Interviewer: The target is a DUF2089 domain-containing protein from Lactobacillaceae, possibly one domain of it: MLKKGLLMDWFLKLEREDQEFVKQLVKASGSLKELAKIYQVSYPTVRVRLNKIIQHIDLIEQQGKSSFETKIMEMVINDELPLNLAKKILADYQEEKDE

The starting antibody Fv is: VH: QVQLQQSGPGLVKPSGTLSLTCAVSGALVLDGAQLSWVRQSPGRGLEWIGGIDHDGDTYYSPSLKSRVTMSVDQPKNQFSLHLTSVTAADTAVYYCARLDADGGYWGQGTLVTVSS VL: DIQLTQSPSSLSVSVGDRVTITCRASQAIGFGLAWYQQKPGKAPKLLLYAADNLHSGVPSRFSGSGSGTDFTLTISSLQPEDFATYYCQHLGPTSFFGGGTKVEIK

Predicted starting complex, target first:
């Protein structure tokens, strides 16, 4: 279950060519047969490319979205940032992601 | 563990028909796969003869199209090559091959000699 | 018909060298390219498919790059078992091969 307000950062972290592939897959209504025609490649070739993209998405999600949050809290631990300001920054960050 | 096992005669007379069969084990022959036949003349590179796509549709090299047919026998989990009107130029090692989402697989190769 | 042009046709190299082989398609084929290794008397062996996807069991010193018309196979540090002939193949409905690149000992 994903937290409310999570940005679609997995998509932004994909290479441009993978982003285009995802767009074409959506426009083909998920049809790999149609996608094979669009890319002029064999069906198993499209399947391999899709599987690779799925693996990249899974890896991105495992690394987690907390990198920024972790860095802000590290600043608090190191006395570089007061806790009350860190909470405000993280709250504003989360609100902007929800937009 | 997908494996491809070739069978068929290694000697064919000129003007005859070359017939080879490839048995697939470890996967269904048409399950998300592209099947192909490839040959290699002595000292030469790989030549694509033709293929069968995941829907069972056939595609042939233009240089061989008039002489080649390929087919799938789903009950036996096999696919076959037939090349008619053979000449000495058709002497080569013939390979069957399969490509699916998990990999590419090749038969062991069959040397077919066209000789009287 | 899509023609594939491999270069060079042969290489004379030493163990440890970085080896680069190119494959050029006569028209754009996207990611529809595979690379194979073949040793004398053996069937070809798949190294990479869909341009840059390393096949299971293939050493990580092999990598692929490119899209569209220009593709590259790289061996980062050549090993003794890598002396072989390498072929590219288009992964479309018609699946023509490149002419091959022989990698041999210097």
């Amino acid at each position: 279950m994903l937290k409310k307000g999570l940005l679609m950062d997995w998509f932004l972290k994909l290479e441009r060519e993978d982003q285009e592939f995802v767009k074409q897959l959506v426009k083909a209504s998920g049809s790999l047969k149609e996608l094979a025609k669009i890319y002029q490649v064999s069906y198993p070739t499209v399947r391999v490319r899709l599987n690779k993209i799925i693996q990249h998405i899974d890896l991105i999600e495992q690394q987690g979205k907390s990198s920024f949050e972790t860095k802000i809290m590290e600043m608090v631990i190191n006395d570089e940032l007061p806790l009350n300001l860190a909470k405000k920054i993280l709250a504003d960050y989360q609100e902007e992601k929800d937009e | 563990q997908v494996q491809l096992q070739q069978s068929g005669p290694g000697l064919v007379k000129p003007s005859g028909t070359l017939s080879l069969t490839c048995a697939v084990s470890g996967a269904l022959v048409l399950d998300g796969a592209q099947l192909s036949w490839v040959r290699q003349s002595p000292g030469r590179g790989l030549e694509w003869i033709g293929g069968i796509d995941h829907d069972g549709d056939t595609y042939y090299s233009p240089s061989l199209k008039s002489r080649v047919t390929m087919s799938v026998d789903q009950p036996k989990n096999q696919f076959s090559l037939h090349l008619t009107s053979v000449t000495a130029a058709d002497t080569a090692v013939y390979y069957c091959a399969r490509l699916d989402a998990d990999g590419g697989y090749w038969g062991q190769g069959t040397l077919v000699t066209v000789s009287s | 018909d899509i023609q594939l042009t491999q270069s060079p046709s042969s290489l004379s190299v030493s163990v440890g060298d970085r080896v680069t082989i190119t494959c050029r398609a006569s028209q754009a084929i996207g990611f529809g390219l595979a690379w194979y290794q073949q040793k004398p008397g053996k069937a070809p062996k798949l190294l990479l498919y869909a341009a840059d996807n390393l096949h299971s069991g293939v050493p990580s010193r092999f990598s692929g790059s490119g899209s569209g018309t220009d593709f590259t196979l790289t061996i980062s540090s050549l090993q003794p078992e890598d002396f072989a002939t390498y072929y590219c193949q288009h992964l479309g409905p018609t699946s023509f091969f490149g002419g091959g690149t022989k990698v041999e000992i210097k």

Where do they meet?

Designer: The site centres on the target's Gln40–Ser42 loop and the helical residues from Tyr43 to Lys52, with Glu17, Phe21, Lys33 and Tyr39 contributing. Nothing here is measured: all structures and effects on binding come from a model. Numbering runs sequentially along each chain. Antibody residues carry VH or VL, and unlabelled residues are the target's.

Interviewer: The first trial pairs VH p.Gly32Val with VH p.Asp100Glu. What happens?

Designer: It is predicted to bind far worse than the start. Both original residues only graze the target around Pro44, yet the variant has no reliable pose, so contacts cannot explain the loss.

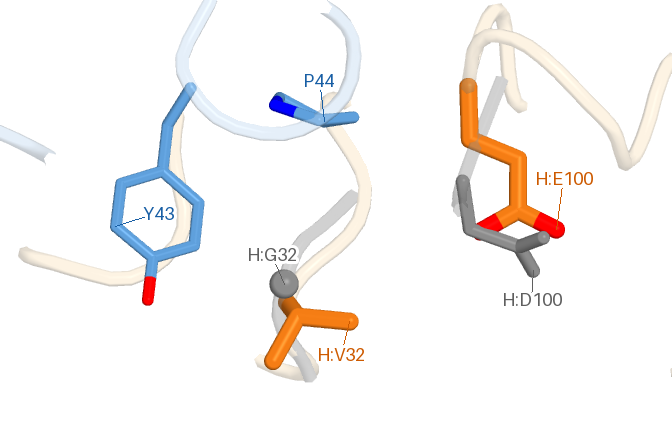
VH p.Gly32Val and VH p.Asp100Glu near Tyr43 and Pro44, with old side chains gray, new ones orange and target residues blue. These views use one predicted model apiece and draw its polar contacts as dashes; only those that persist from model to model count as bonds in the text.

Interviewer: And VH p.Gly32Ile with VL p.Ile29Arg?

Designer: Predicted binding is sharply reduced, again without a dependable pose. VL Ile29 lies lightly against Tyr39 and Val41, where a long, charged arginine may fit poorly, but either mutation could be responsible.

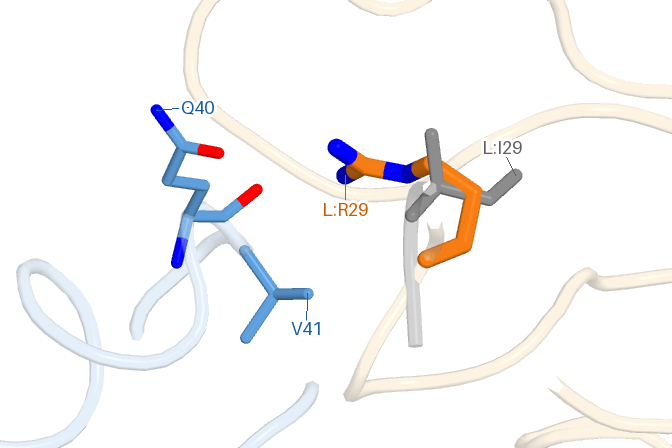
VL p.Ile29Arg near Gln40 and Val41, laid onto the earlier design's pose.

Interviewer: What about VH p.Leu99Tyr with VL p.Leu91Phe?

Designer: That comes out behind in the prediction. VH Tyr99 keeps the Pro44 contact and adds a hydrogen bond to Thr45. VL Phe91 keeps its backbone bond with Ser42 but loses the leucine's packing on Thr45, and VL Phe31 leaves Phe21. Two new rings may crowd this area.

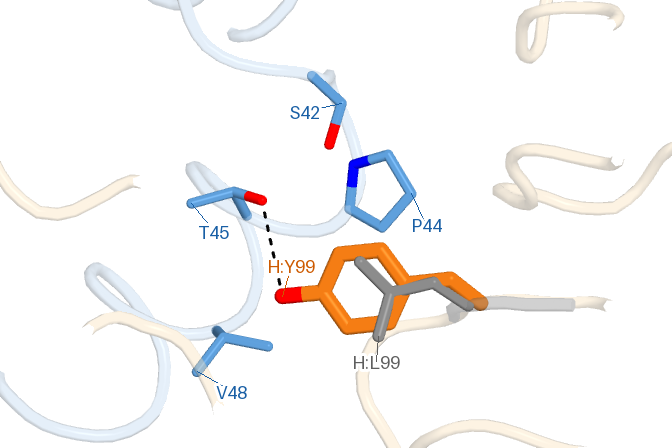
VH p.Leu99Tyr with Ser42, Pro44, Thr45 and Val48.

Interviewer: How do VH p.Ala33Leu and VL p.Asp52Phe fare?

Designer: The pair is predicted to be severely damaging. The original residues just brush Pro44 and Lys52, respectively. Added bulk may be the trouble, but no trustworthy pose shows it.

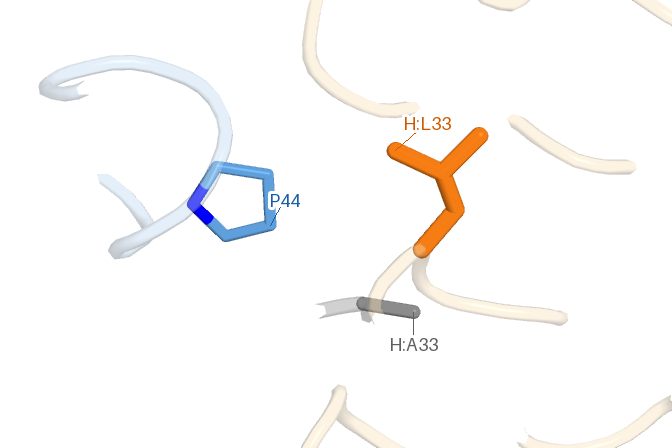
VH p.Ala33Leu beside Pro44.

Interviewer: And VH p.His54Gln with VH p.Leu99Glu?

Designer: This is predicted to bind better, and becomes the current lead. VH Glu99 still rests on Pro44, and its carboxylate can accept hydrogen bonds that leucine cannot, here from Ser42 and Thr45. VH Gln54 keeps Tyr43 but gives up Lys33. Elsewhere, VL Ala28 gains a backbone bond to Gln40, while VL Asn53 loses its bond to Lys52. The glutamate's bonds plausibly help, though neither mutation is tested alone.

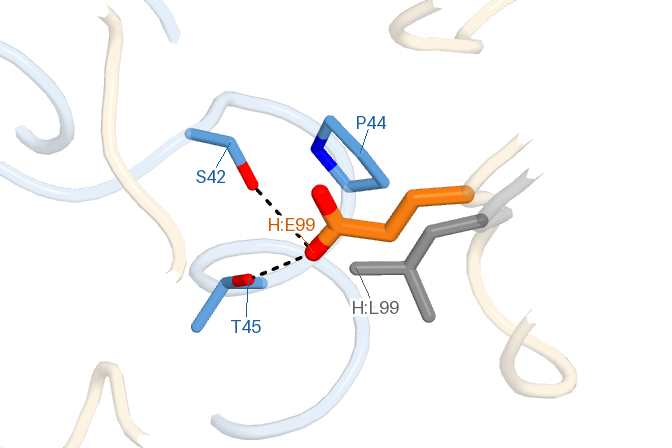
VH p.Leu99Glu with Ser42, Pro44 and Thr45.

Interviewer: On that lead, what do VH p.Asp55Tyr and VL p.Ile29Arg do?

Designer: They come out far behind in the prediction, with no settled pose. Tyrosine cannot replace the salt bridge from VH Asp55 to Lys33. VL Arg29 is also suspect, having now fared badly with different partners.

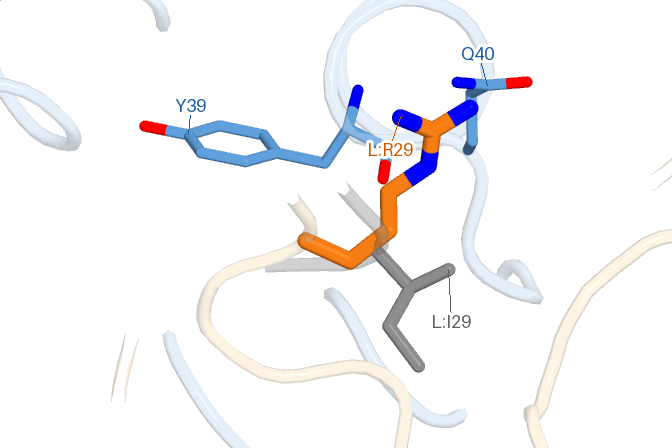
VL p.Ile29Arg near Tyr39 and Gln40, laid onto the earlier design's pose.

Interviewer: What of VH p.Gly32Lys with VL p.His90Asn?

Designer: The pair is predicted to be tolerated, about level with the current lead, which stays. VH Lys32 reaches Tyr43 and Arg47, though it brings positive charges together. VL Asn90 loses the histidine's hydrogen bond to the Gln40 backbone, and the VL Ala28 bond goes too. Gains and losses may cancel.

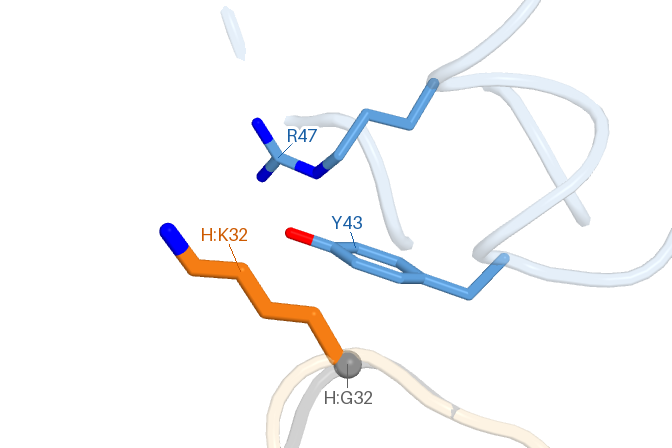
VH p.Gly32Lys with Tyr43 and Arg47.

Interviewer: And VL p.Gly30Ala with VL p.Leu91Gln?

Designer: Predicted binding is improved, and both carry forward into the current lead. The methyl of VL Ala30 settles against Tyr39, which glycine hardly reaches. VL Gln91 keeps the backbone bond with Ser42 and both packs against and hydrogen-bonds to Thr45. Together these seem to outweigh VL Phe31 losing Val41.

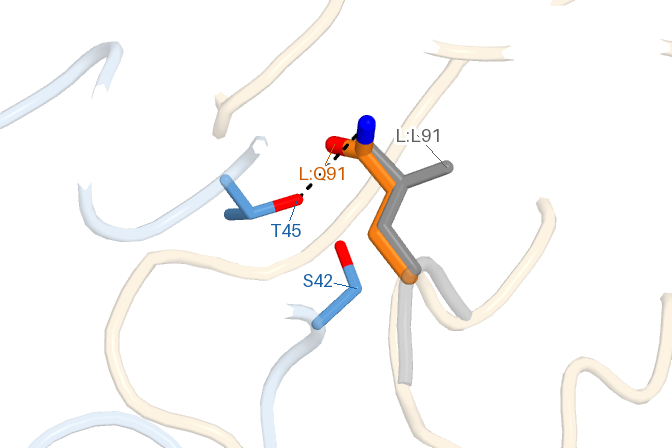
VL p.Leu91Gln with Ser42 and Thr45.

Interviewer: How does VH p.Gly32Thr do with VL p.Gly32Arg?

Designer: It is predicted to bind much worse, and yields no reliable pose. VL Gly32 skims Val41 and Thr45, perhaps leaving no room for arginine. At VH 32, valine, isoleucine and threonine all branch next to the backbone, unlike the tolerated lysine. That shape may be unwelcome, although each comes with another mutation.

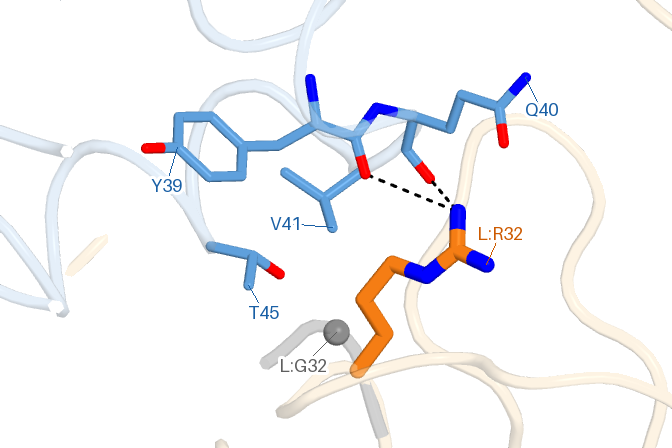
VL p.Gly32Arg with Tyr39, Gln40, Val41 and Thr45.

Interviewer: What about VH p.Ala101Pro with VL p.Phe31Tyr?

Designer: Predicted binding is reduced. VH Pro101 keeps Arg47 and adds Pro44, but VL Tyr31 loses Phe21 and Val46, retaining Tyr39, Thr45 and Arg49. Its hydroxyl may suit this largely nonpolar pocket poorly, though the proline could also contribute.

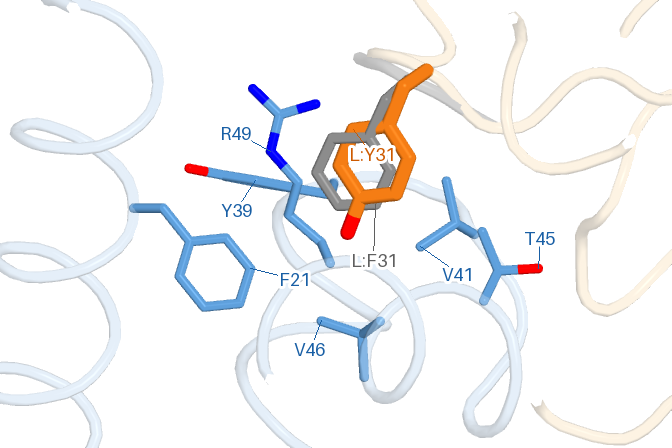
VL p.Phe31Tyr among Phe21, Tyr39, Val41, Thr45, Val46 and Arg49.

Interviewer: And VH p.Gln34Phe with VH p.Gln54Asp?

Designer: That variant is predicted to bind worse. VH Phe34 adds Ser42 to the existing Pro44 contact, and VH Asp54 stays against Tyr43. The contacts leave this decline unexplained.

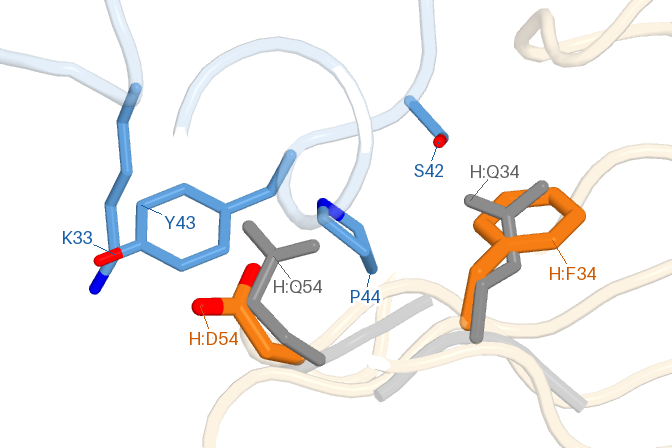
VH p.Gln34Phe and VH p.Gln54Asp with Lys33, Ser42, Tyr43 and Pro44.

Interviewer: What follows from VH p.Gln54Arg with VL p.Ile29Pro?

Designer: The combination is predicted to be damaging. VH Arg54 still meets Tyr43, but VL Pro29 loses its light touch on Tyr39 through Val41. Despite gains elsewhere, VL Ala28 and VL His90 lose their bonds to Gln40, and VL Phe31 leaves Val46. Proline may reshape this CDR-L1 loop.

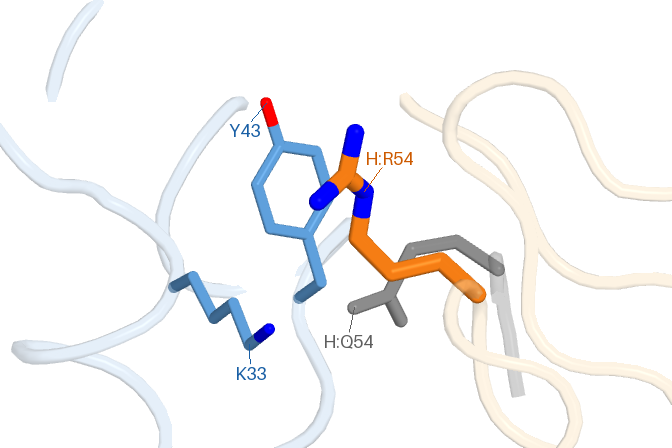
VH p.Gln54Arg with Lys33 and Tyr43.

Interviewer: And VL p.Phe31Met with VL p.Gly32Asp?

Designer: It comes out far behind in the prediction, without a convincing pose. The pair removes the ring nestled among Phe21, Tyr39 and Val46 and puts a charge near Val41. Either could be costly.

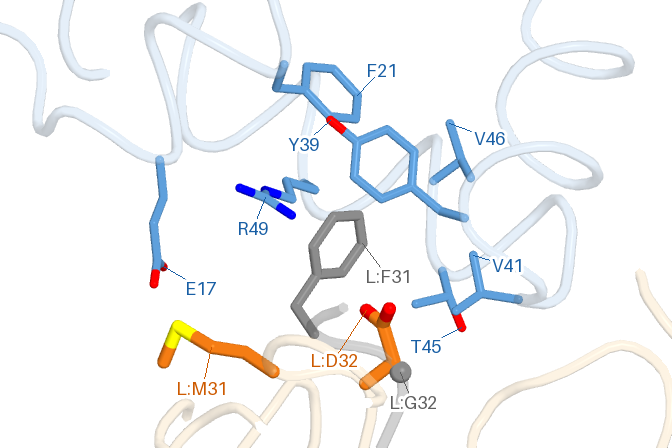
VL p.Phe31Met and VL p.Gly32Asp with Phe21, Tyr39, Val41, Thr45, Val46 and Arg49.

Interviewer: How about VL p.Asn53Lys with VL p.Gly92Pro?

Designer: Predicted binding is greatly reduced, and the pose is uncertain. VL Asn53 lies near Lys52, which could repel another lysine. VL Gly92 skirts the Gln40–Ser42 loop, where proline might distort the neighbouring backbone bond.

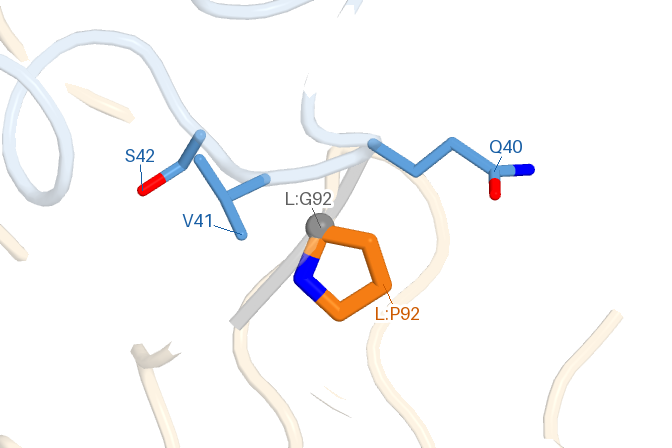
VL p.Gly92Pro beside Gln40, Val41 and Ser42.

Interviewer: And VL p.Asn53Asp with VL p.Gly92Ala?

Designer: This is predicted to bind far worse, even though VL Asp53 forms a salt bridge with Lys52. VL Ala92 touches the loop as lightly as glycine does, but VL Ala28 loses Gln40, VL Ala50 loses Val48, and VL Phe31 trades Val46 for Val41. Both trials replacing VL Gly92 fare badly, hinting that its flexibility matters, but both also change VL Asn53.

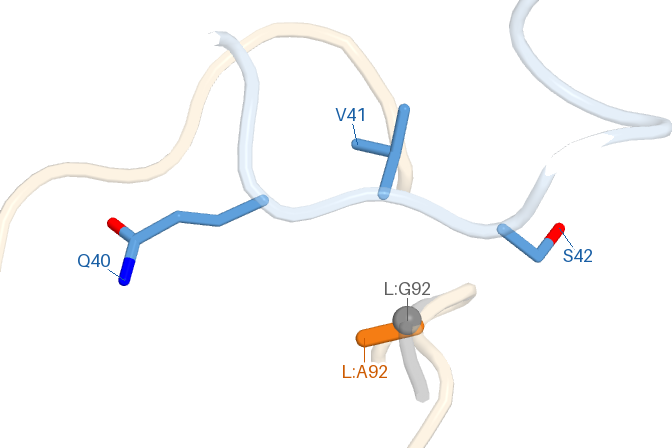
VL p.Gly92Ala beside Gln40, Val41 and Ser42.

Interviewer: Which design is best overall?

Designer: The one carrying VH p.His54Gln, VH p.Leu99Glu, VL p.Gly30Ala and VL p.Leu91Gln. It is predicted to bind far better than the start, with a confidently modelled interface: VH: QVQLQQSGPGLVKPSGTLSLTCAVSGALVLDGAQLSWVRQSPGRGLEWIGGIDQDGDTYYSPSLKSRVTMSVDQPKNQFSLHLTSVTAADTAVYYCAREDADGGYWGQGTLVTVSS VL: DIQLTQSPSSLSVSVGDRVTITCRASQAIAFGLAWYQQKPGKAPKLLLYAADNLHSGVPSRFSGSGSGTDFTLTISSLQPEDFATYYCQHQGPTSFFGGGTKVEIK

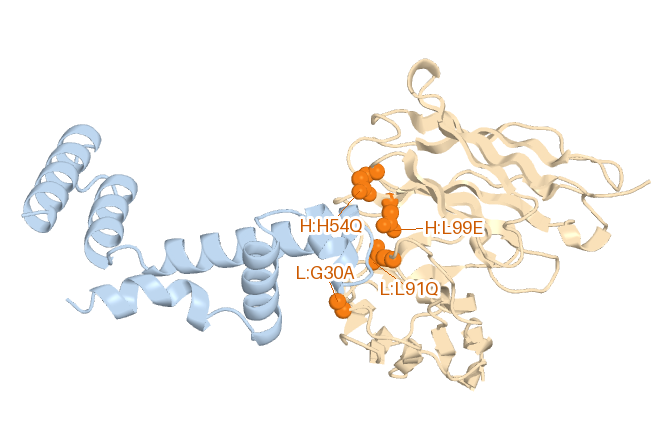
The final complex, target pale blue and binder pale orange, with side chains that differ from the start as orange spheres.

Interviewer: So what does this target want from a binder?

Designer: The predictions favor hydrogen-bonding side chains at the centre: in the best design, VH Glu99 bonds to Ser42 and VL Gln91 to Thr45. They favor phenylalanine at VL 31 for the pocket around Phe21, Tyr39 and Val46, a small VL Ala30 against Tyr39, and uncharged VH Gln54 against Tyr43. Around these, VL Ala28 and VL His90 hold Gln40, while VH Asp55 and VL Asp52 pair with Lys33 and Lys52.

With the caution that every trial changes two residues, the predictions argue against rings at VH 99 and VL 91 together, branching near the backbone at VH 32, arginine or proline at VL 29, charge at VL 32, and replacing VL Gly92. An extra contact or salt bridge is a poor trade if the hold on Gln40 and the nonpolar pocket loosens.